Scientist: The target is the chaperone protein FanE from Photobacterium: MEFKHILKIGLFILFYSNSALAALQLNATRYIVNEGDKSIEIKIENIADKTYAAQIWIENEDEKDKKVNFIPMPNFFKFNKGETQIVRILNTQKSPSIKNESLYWLNLQEIPPVDKSKKSRITLALKTRVKLIYRPKTLLDKRANAEKLLTIFKSNESIKITNPTPFYLAVVSVKLNGKEVKLNNDMKQQLGVFPPKSSVFIKNNDVTSISKFEFDAINDYGTVSHFQGKLGY

The starting minibinder is: DDDASKTTKTFIIRLKIGDKEIEIKITLINIDDYPIEVTITVPVPGYGEATVTVPITPGQEEVEVEIPLTEE

Backbone model:
Amino acid sequence: MEFKHILKIGLFILFYSNSALAALQLNATRYIVNEGDKSIEIKIENIADKTYAAQIWIENEDEKDKKVNFIPMPNFFKFNKGETQIVRILNTQKSPSIKNESLYWLNLQEIPPVDKSKKSRITLALKTRVKLIYRPKTLLDKRANAEKLLTIFKSNESIKITNPTPFYLAVVSVKLNGKEVKLNNDMKQQLGVFPPKSSVFIKNNDVTSISKFEFDAINDYGTVSHFQGKLGY
Amino acid sequence: DDDASKTTKTFIIRLKIGDKEIEIKITLINIDDYPIEVTITVPVPGYGEATVTVPITPGQEEVEVEIPLTEE
């Protein structure tokens, strides 16, 4: 970025600053549907100073999959400032996974009020996308601290982190031998949505051997916890 | 930082509209490592309104978007 050039040209450029808070707030950063649950409830608060509408829909992880697995009710509503809407997510899966968790995306679209002057202001509308995770019943008592099973492997030119668990995990930082590893955006996305029985590869030229593998991960409650993983071959 | 394991994130979108630059600072609550889209509608003198959708991916703290004014 050329800030010096912008500052020179800035004598002729108007600069505006605006601040905004999200208008609608979910009560969690992820939602878990356990096998046996016919539905779950989510809560959405209008934290804006005016009436908003909202639209909710749920997408499958694979965009090509057109099955309807979950239905939000209501999927569209309006509510006044300070009000909370309860939305029920109905489980309509026909062939739910038996072995592993499956991932879906809950989308919340803000719909700001219509301004009849229609030429006055900057309008913002956020779409928020959070995880909706289906958990088979055989996994219910095995989720806690499953992150500790993550295993790191070092080969000559690459580092591999394997999730051997049937769970989706969300790793947000990695330390090797006490030193934080720099993660690019692609690696952050893969580690943040870390599928069951899968691996993520990290290029790292600076580490010759790994004696300690540590990481931070987000649990079912949206809390970041610290773990020490396993060393593999 | 504290027990805020709360997912408050501040995000900056810079819109360039001709010779003007608009900075929009957005604070997001309960957003963890997820993609977000921001739809922005701005008045553009001589052109009416422009609408832009800005994807925000994990790890981005600032995004710059140019809105073209030159037609013809």

Colleague: All structures and binding effects here are model predictions, not experimental findings.

Scientist: The first step makes I40->Y and E64->D in the binder. I40 rests against target L124, while E64 has no steady contact.

Colleague: Predicted affinity is lower, so both are dropped. No reliable pose emerges, though tyrosine may be too bulky beside L124.

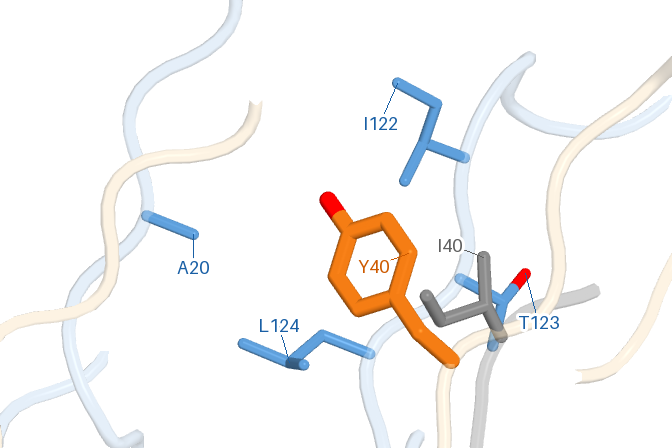
I40->Y near target I122 and L124, with the old side chain gray, the new one orange and target residues blue. Throughout, dashed lines are the polar contacts of just the one model drawn; a bond that most other predictions lack is treated as absent in the text.

Scientist: What about K25->P and E37->T? Their backbones hydrogen-bond to the target, K25 with N18 and A20, E37 with K127.

Colleague: Predicted binding is about the same, and neither is kept. Proline, lacking an amide hydrogen, loses the N18 bond but touches target S19. Threonine preserves the K127 bond, which needs only backbone.

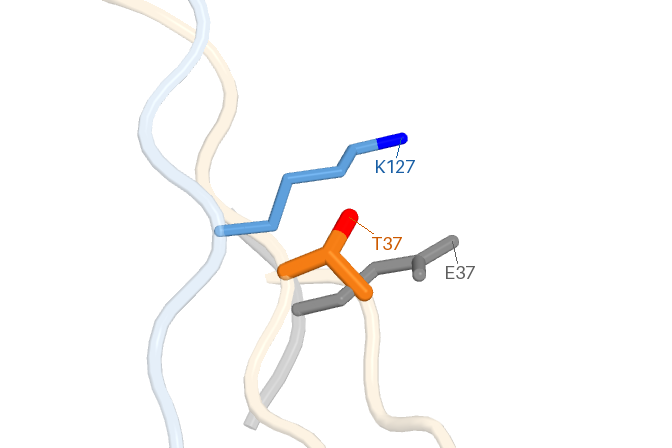
E37->T beside target K127.

Scientist: Next come S5->R, I24->S, E37->R and E49->H. Binder I24 and E37 contact target L124 and K127; S5 and E49 graze T223 and K119.

Colleague: The modelled interaction gets far weaker, with no dependable pose, so we keep the starting design. Serine may give up hydrophobic packing, and arginine may repel K127, but neither is tested alone.

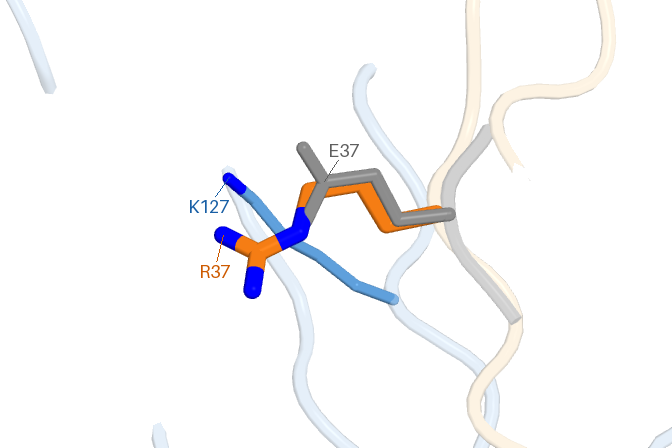
E37->R beside target K127, overlaid on the earlier design's pose.

Scientist: And Y34->I with V42->L? The tyrosine lies against target T29, R129 and V130, the valine against I122.

Colleague: Predicted affinity hardly moves, and neither stays. Isoleucine reaches the same three residues, suggesting the ring is dispensable here. Leucine only brushes target R121 and I122.

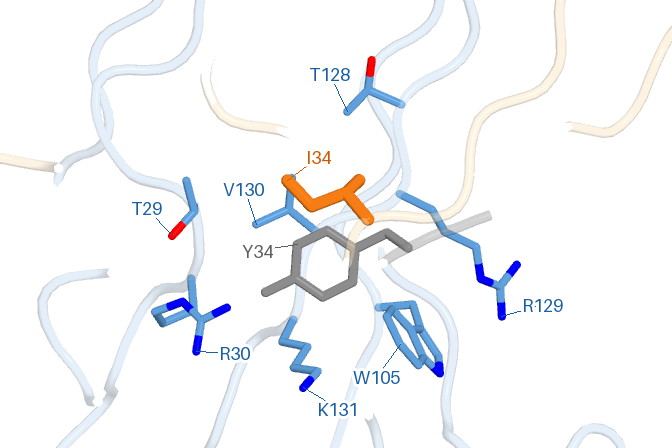
Y34->I among target T29, R129 and V130.

Scientist: Now T27->Q and P35->E. T27 pairs with the backbone of target A20 and A22 and touches L21; P35 leans on target R129.

Colleague: The pair is predicted to boost binding greatly and becomes the working design. Q27 retains threonine's contacts. E35 touches target W105 and forms both a salt bridge and a backbone hydrogen bond with R129. Glutamate supplies a charge and an amide hydrogen that proline lacks, a likely explanation, although the substitutions come together.

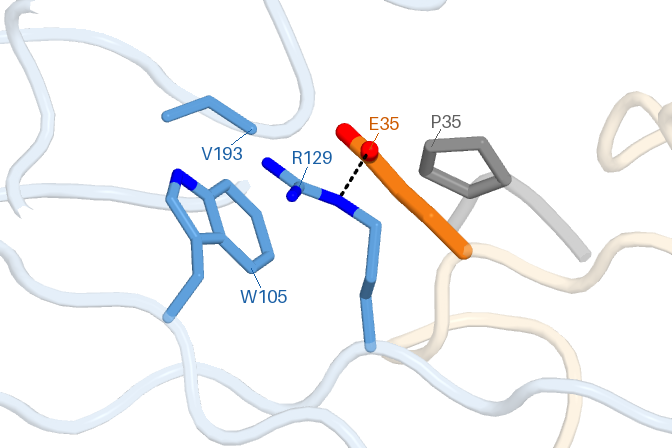
P35->E near target W105 and R129.

Scientist: Then A4->I, P43->V, V44->A and E64->D? A4 skims target Y221 and T223, and P43 sits against S120, R121 and I122. The others have no steady contact.

Colleague: Predicted affinity is higher, and all four carry forward. I4 meets target N27 and A28, A44 grazes K119 and S120, and D64 stays unengaged. V43 gains a backbone bond to target R121, so replacing proline may again improve strand pairing.

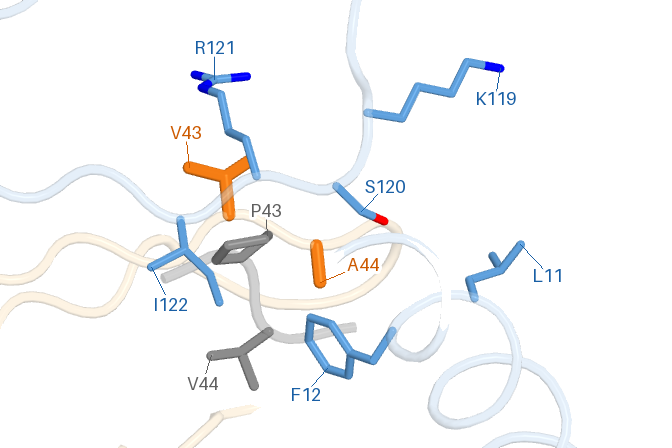
P43->V and V44->A near target K119, S120, R121 and I122.

Scientist: Consider Q27->T, D33->H and T57->D. Q27 contacts target L21 and A22, and T57 grazes N185. D33 hydrogen-bonds to target T29, touches I218 and forms salt bridges with R30 and K131.

Colleague: The modelled interaction is essentially unchanged, so the working design stands. T27 bonds to target A20 and A22, and D57 still grazes N185. H33 gives up the polar links but lies against target T29, I218 and G222, perhaps compensating.

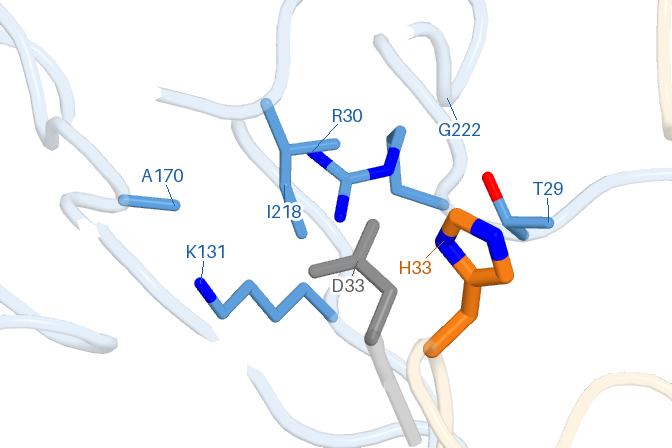
D33->H near target T29, R30, K131 and I218.

Scientist: What if D33->H comes with I22->V, whose isoleucine touches target F15?

Colleague: That is predicted to bind about equally well and is set aside. V22 contacts target I122 instead, seemingly trading one hydrophobic partner for another, while H33 touches T29 and I218.

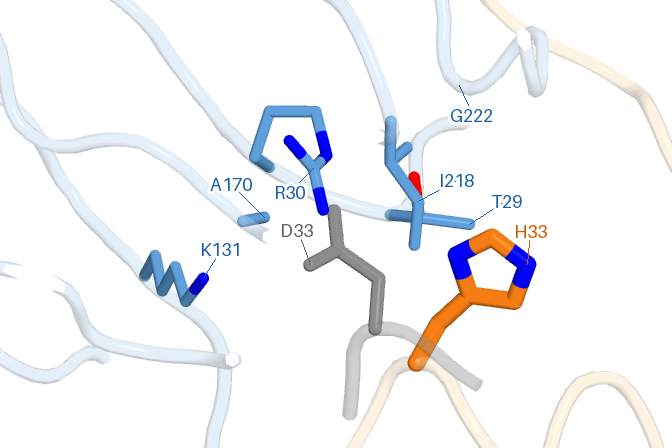
D33->H beside target T29 and I218.

Scientist: And D33->H with I13->L? Binder I13 has no steady target contact.

Colleague: Predicted affinity stays level, and neither is adopted. L13 reaches target L124, and H33 meets T29, I218 and G222. The aspartate's salt bridges appear replaceable.

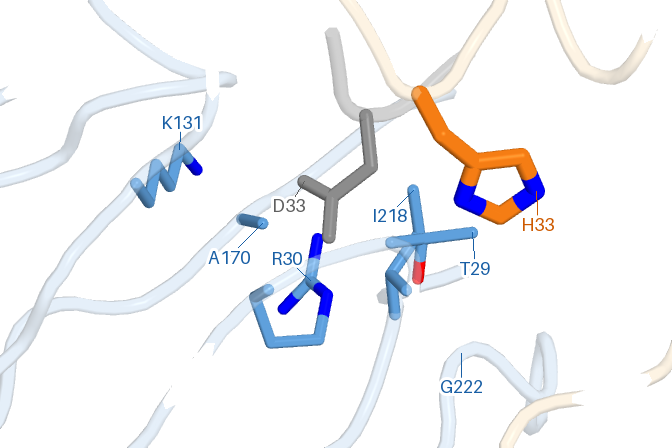
D33->H with target T29, I218 and G222.

Scientist: Suppose D33->H joins G18->N and K25->P. Binder G18 has no steady contact, and K25 has a backbone bond to target A20.

Colleague: The modelled interaction gets stronger, making this the working design. Binder N18 stays unengaged, P25 merely brushes target A20, and H33 touches T29 and I218. Binder K6 and I17 pick up target Q25 and I122, but both contacts also appeared in steps without a gain, so the cause is unclear.

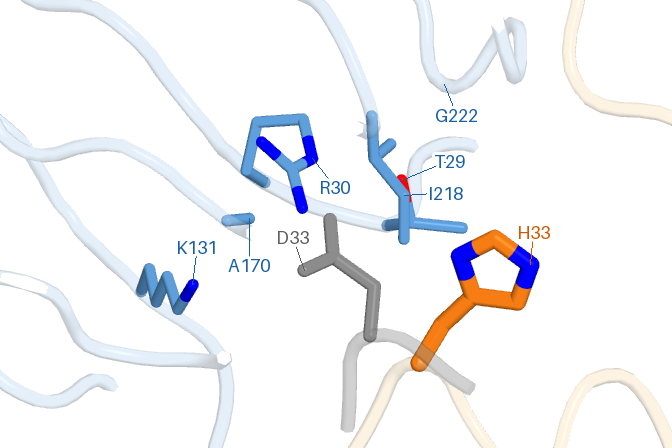
D33->H near target T29, R30, K131 and I218.

Scientist: How do K20->I, P25->N and V43->E fare? K20 rests on target F15, P25 brushes A20, and V43 pairs with R121.

Colleague: They are predicted to diminish binding and are discarded. I20 moves to target L7 and K8, N25 grazes N18 and S19, and E43 adds a salt bridge to R121. Binder I17 loses target F15 and I122, which may outweigh that bridge.

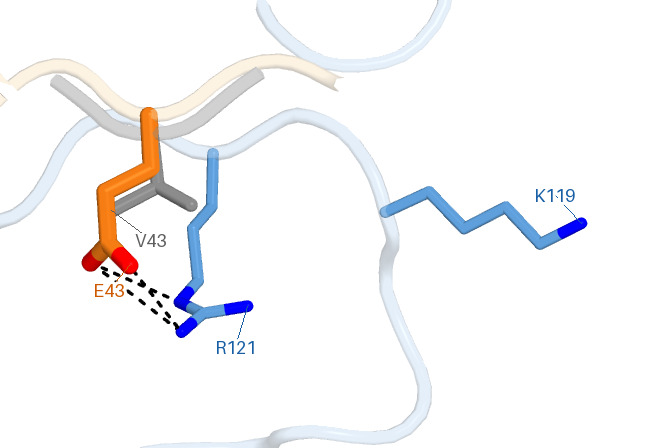
V43->E near target K119 and R121.

Scientist: Take I22->F, I24->L, P25->M and E35->K. In order, the old residues contact target F15, I122 with L124, A20 lightly, and W105 with R129.

Colleague: This variant is predicted to bind worse, so it goes no further. The pose shifts: F22 meets target I9, L24 retains only L124, and M25 skims S17 and A20. K35 keeps the backbone bond to target R129 but loses the salt bridge; facing like charges plausibly contribute.

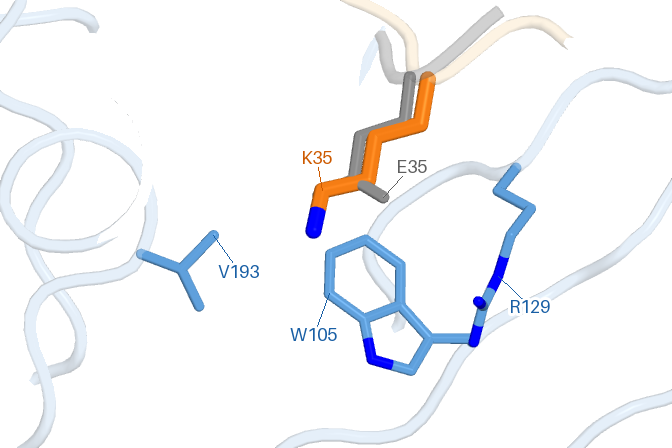
E35->K near target W105 and R129.

Scientist: What of D1->E, Q27->R, E35->D and L69->Q? D1 has no steady contact, and L69 grazes target L11 and F15. Q27 pairs with target A20 and A22, while E35 engages W105 and R129.

Colleague: Predicted affinity is lower, and none is retained. E1 brushes target N27 and K43, Q69 disengages, and R27 loses its backbone bonds. The shorter D35 still bridges to target R129 but misses W105, so charge alone may not suffice.

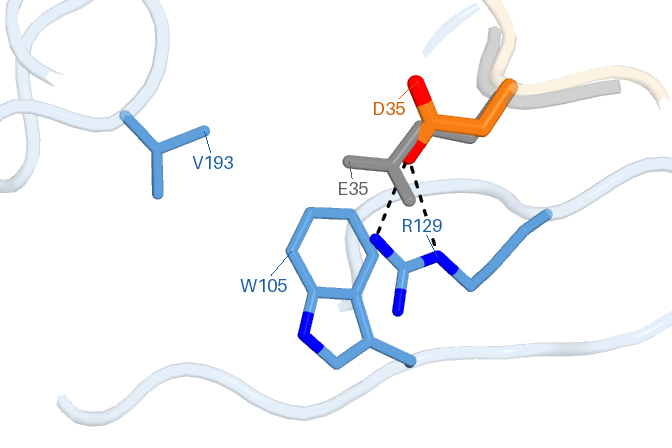
E35->D near target W105 and R129.

Scientist: Now K20->F, E37->D and V43->Y. K20 touches target F15, E37 bridges to K127, and V43 pairs with R121.

Colleague: The modelled interaction gets weaker, leaving the working design in place. F20 turns to target I9 and I13, D37 keeps its bridge with less packing, and Y43 adds target K119. Binder I17 and A44 lose target I122 and F15, so loosened hydrophobic packing may be responsible.

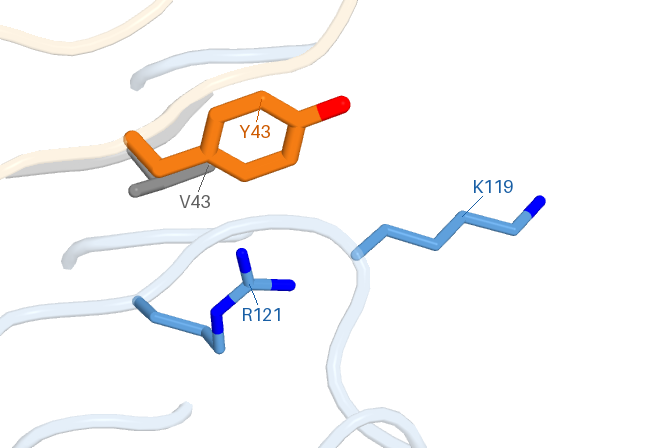
V43->Y near target K119 and R121.

Scientist: And K6->A, D19->S and I26->V? K6 lies against target Q25, D19 skims L11, and I26 touches A20.

Colleague: Predicted binding is much the same, and they are not kept. A6 grazes target Q25, S19 has no steady contact, and V26 brushes A20 and L124. These side chains seem to tolerate trimming.

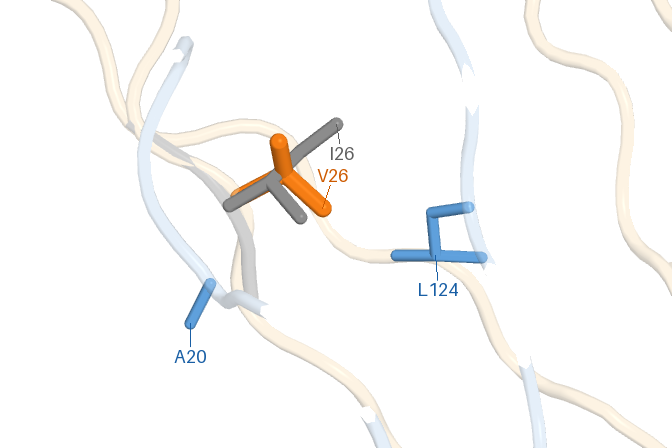
I26->V near target A20 and L124.

Scientist: Which design is best overall?

Colleague: The one carrying A4->I, G18->N, K25->P, T27->Q, D33->H, P35->E, P43->V, V44->A and E64->D, predicted to bind far better than the start: DDDISKTTKTFIIRLKINDKEIEIPIQLINIDHYEIEVTITVVAPGYGEATVTVPITPGQEEVDVEIPLTEE

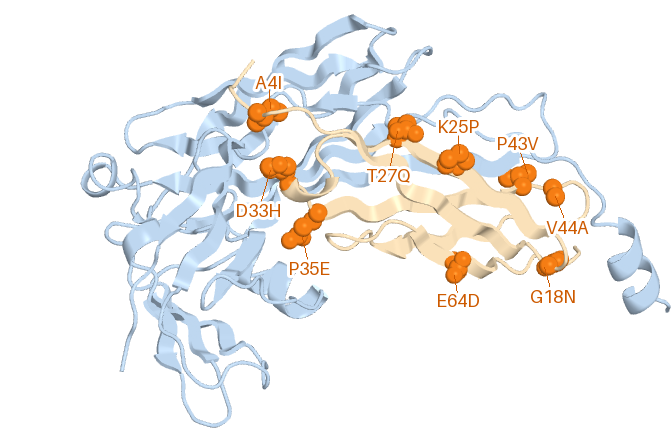
The final complex, with the target pale blue, the binder pale orange and side chains that differ from the start as orange spheres.

Scientist: So what does this target want?

Colleague: The predictions favor a binder strand, positions 35 to 43, hydrogen-bonded along target R121 to R129, with position 27 pairing with target A20 and A22. They favor aliphatic side chains at binder 17, 22, 24, 38, 40 and 42, covering target F15, I122, L124 and L126, and glutamate at 35 facing W105 and R129. Binder 37 accepts glutamate or threonine, and 33 and 34 allow some variety.

Avoid proline at binder 35 and 43, positive charge at 35 and 37, serine at 24, tyrosine at 40, and substitutions that pull away from target F15 and I122. Each caution is an inference, since every step combines substitutions.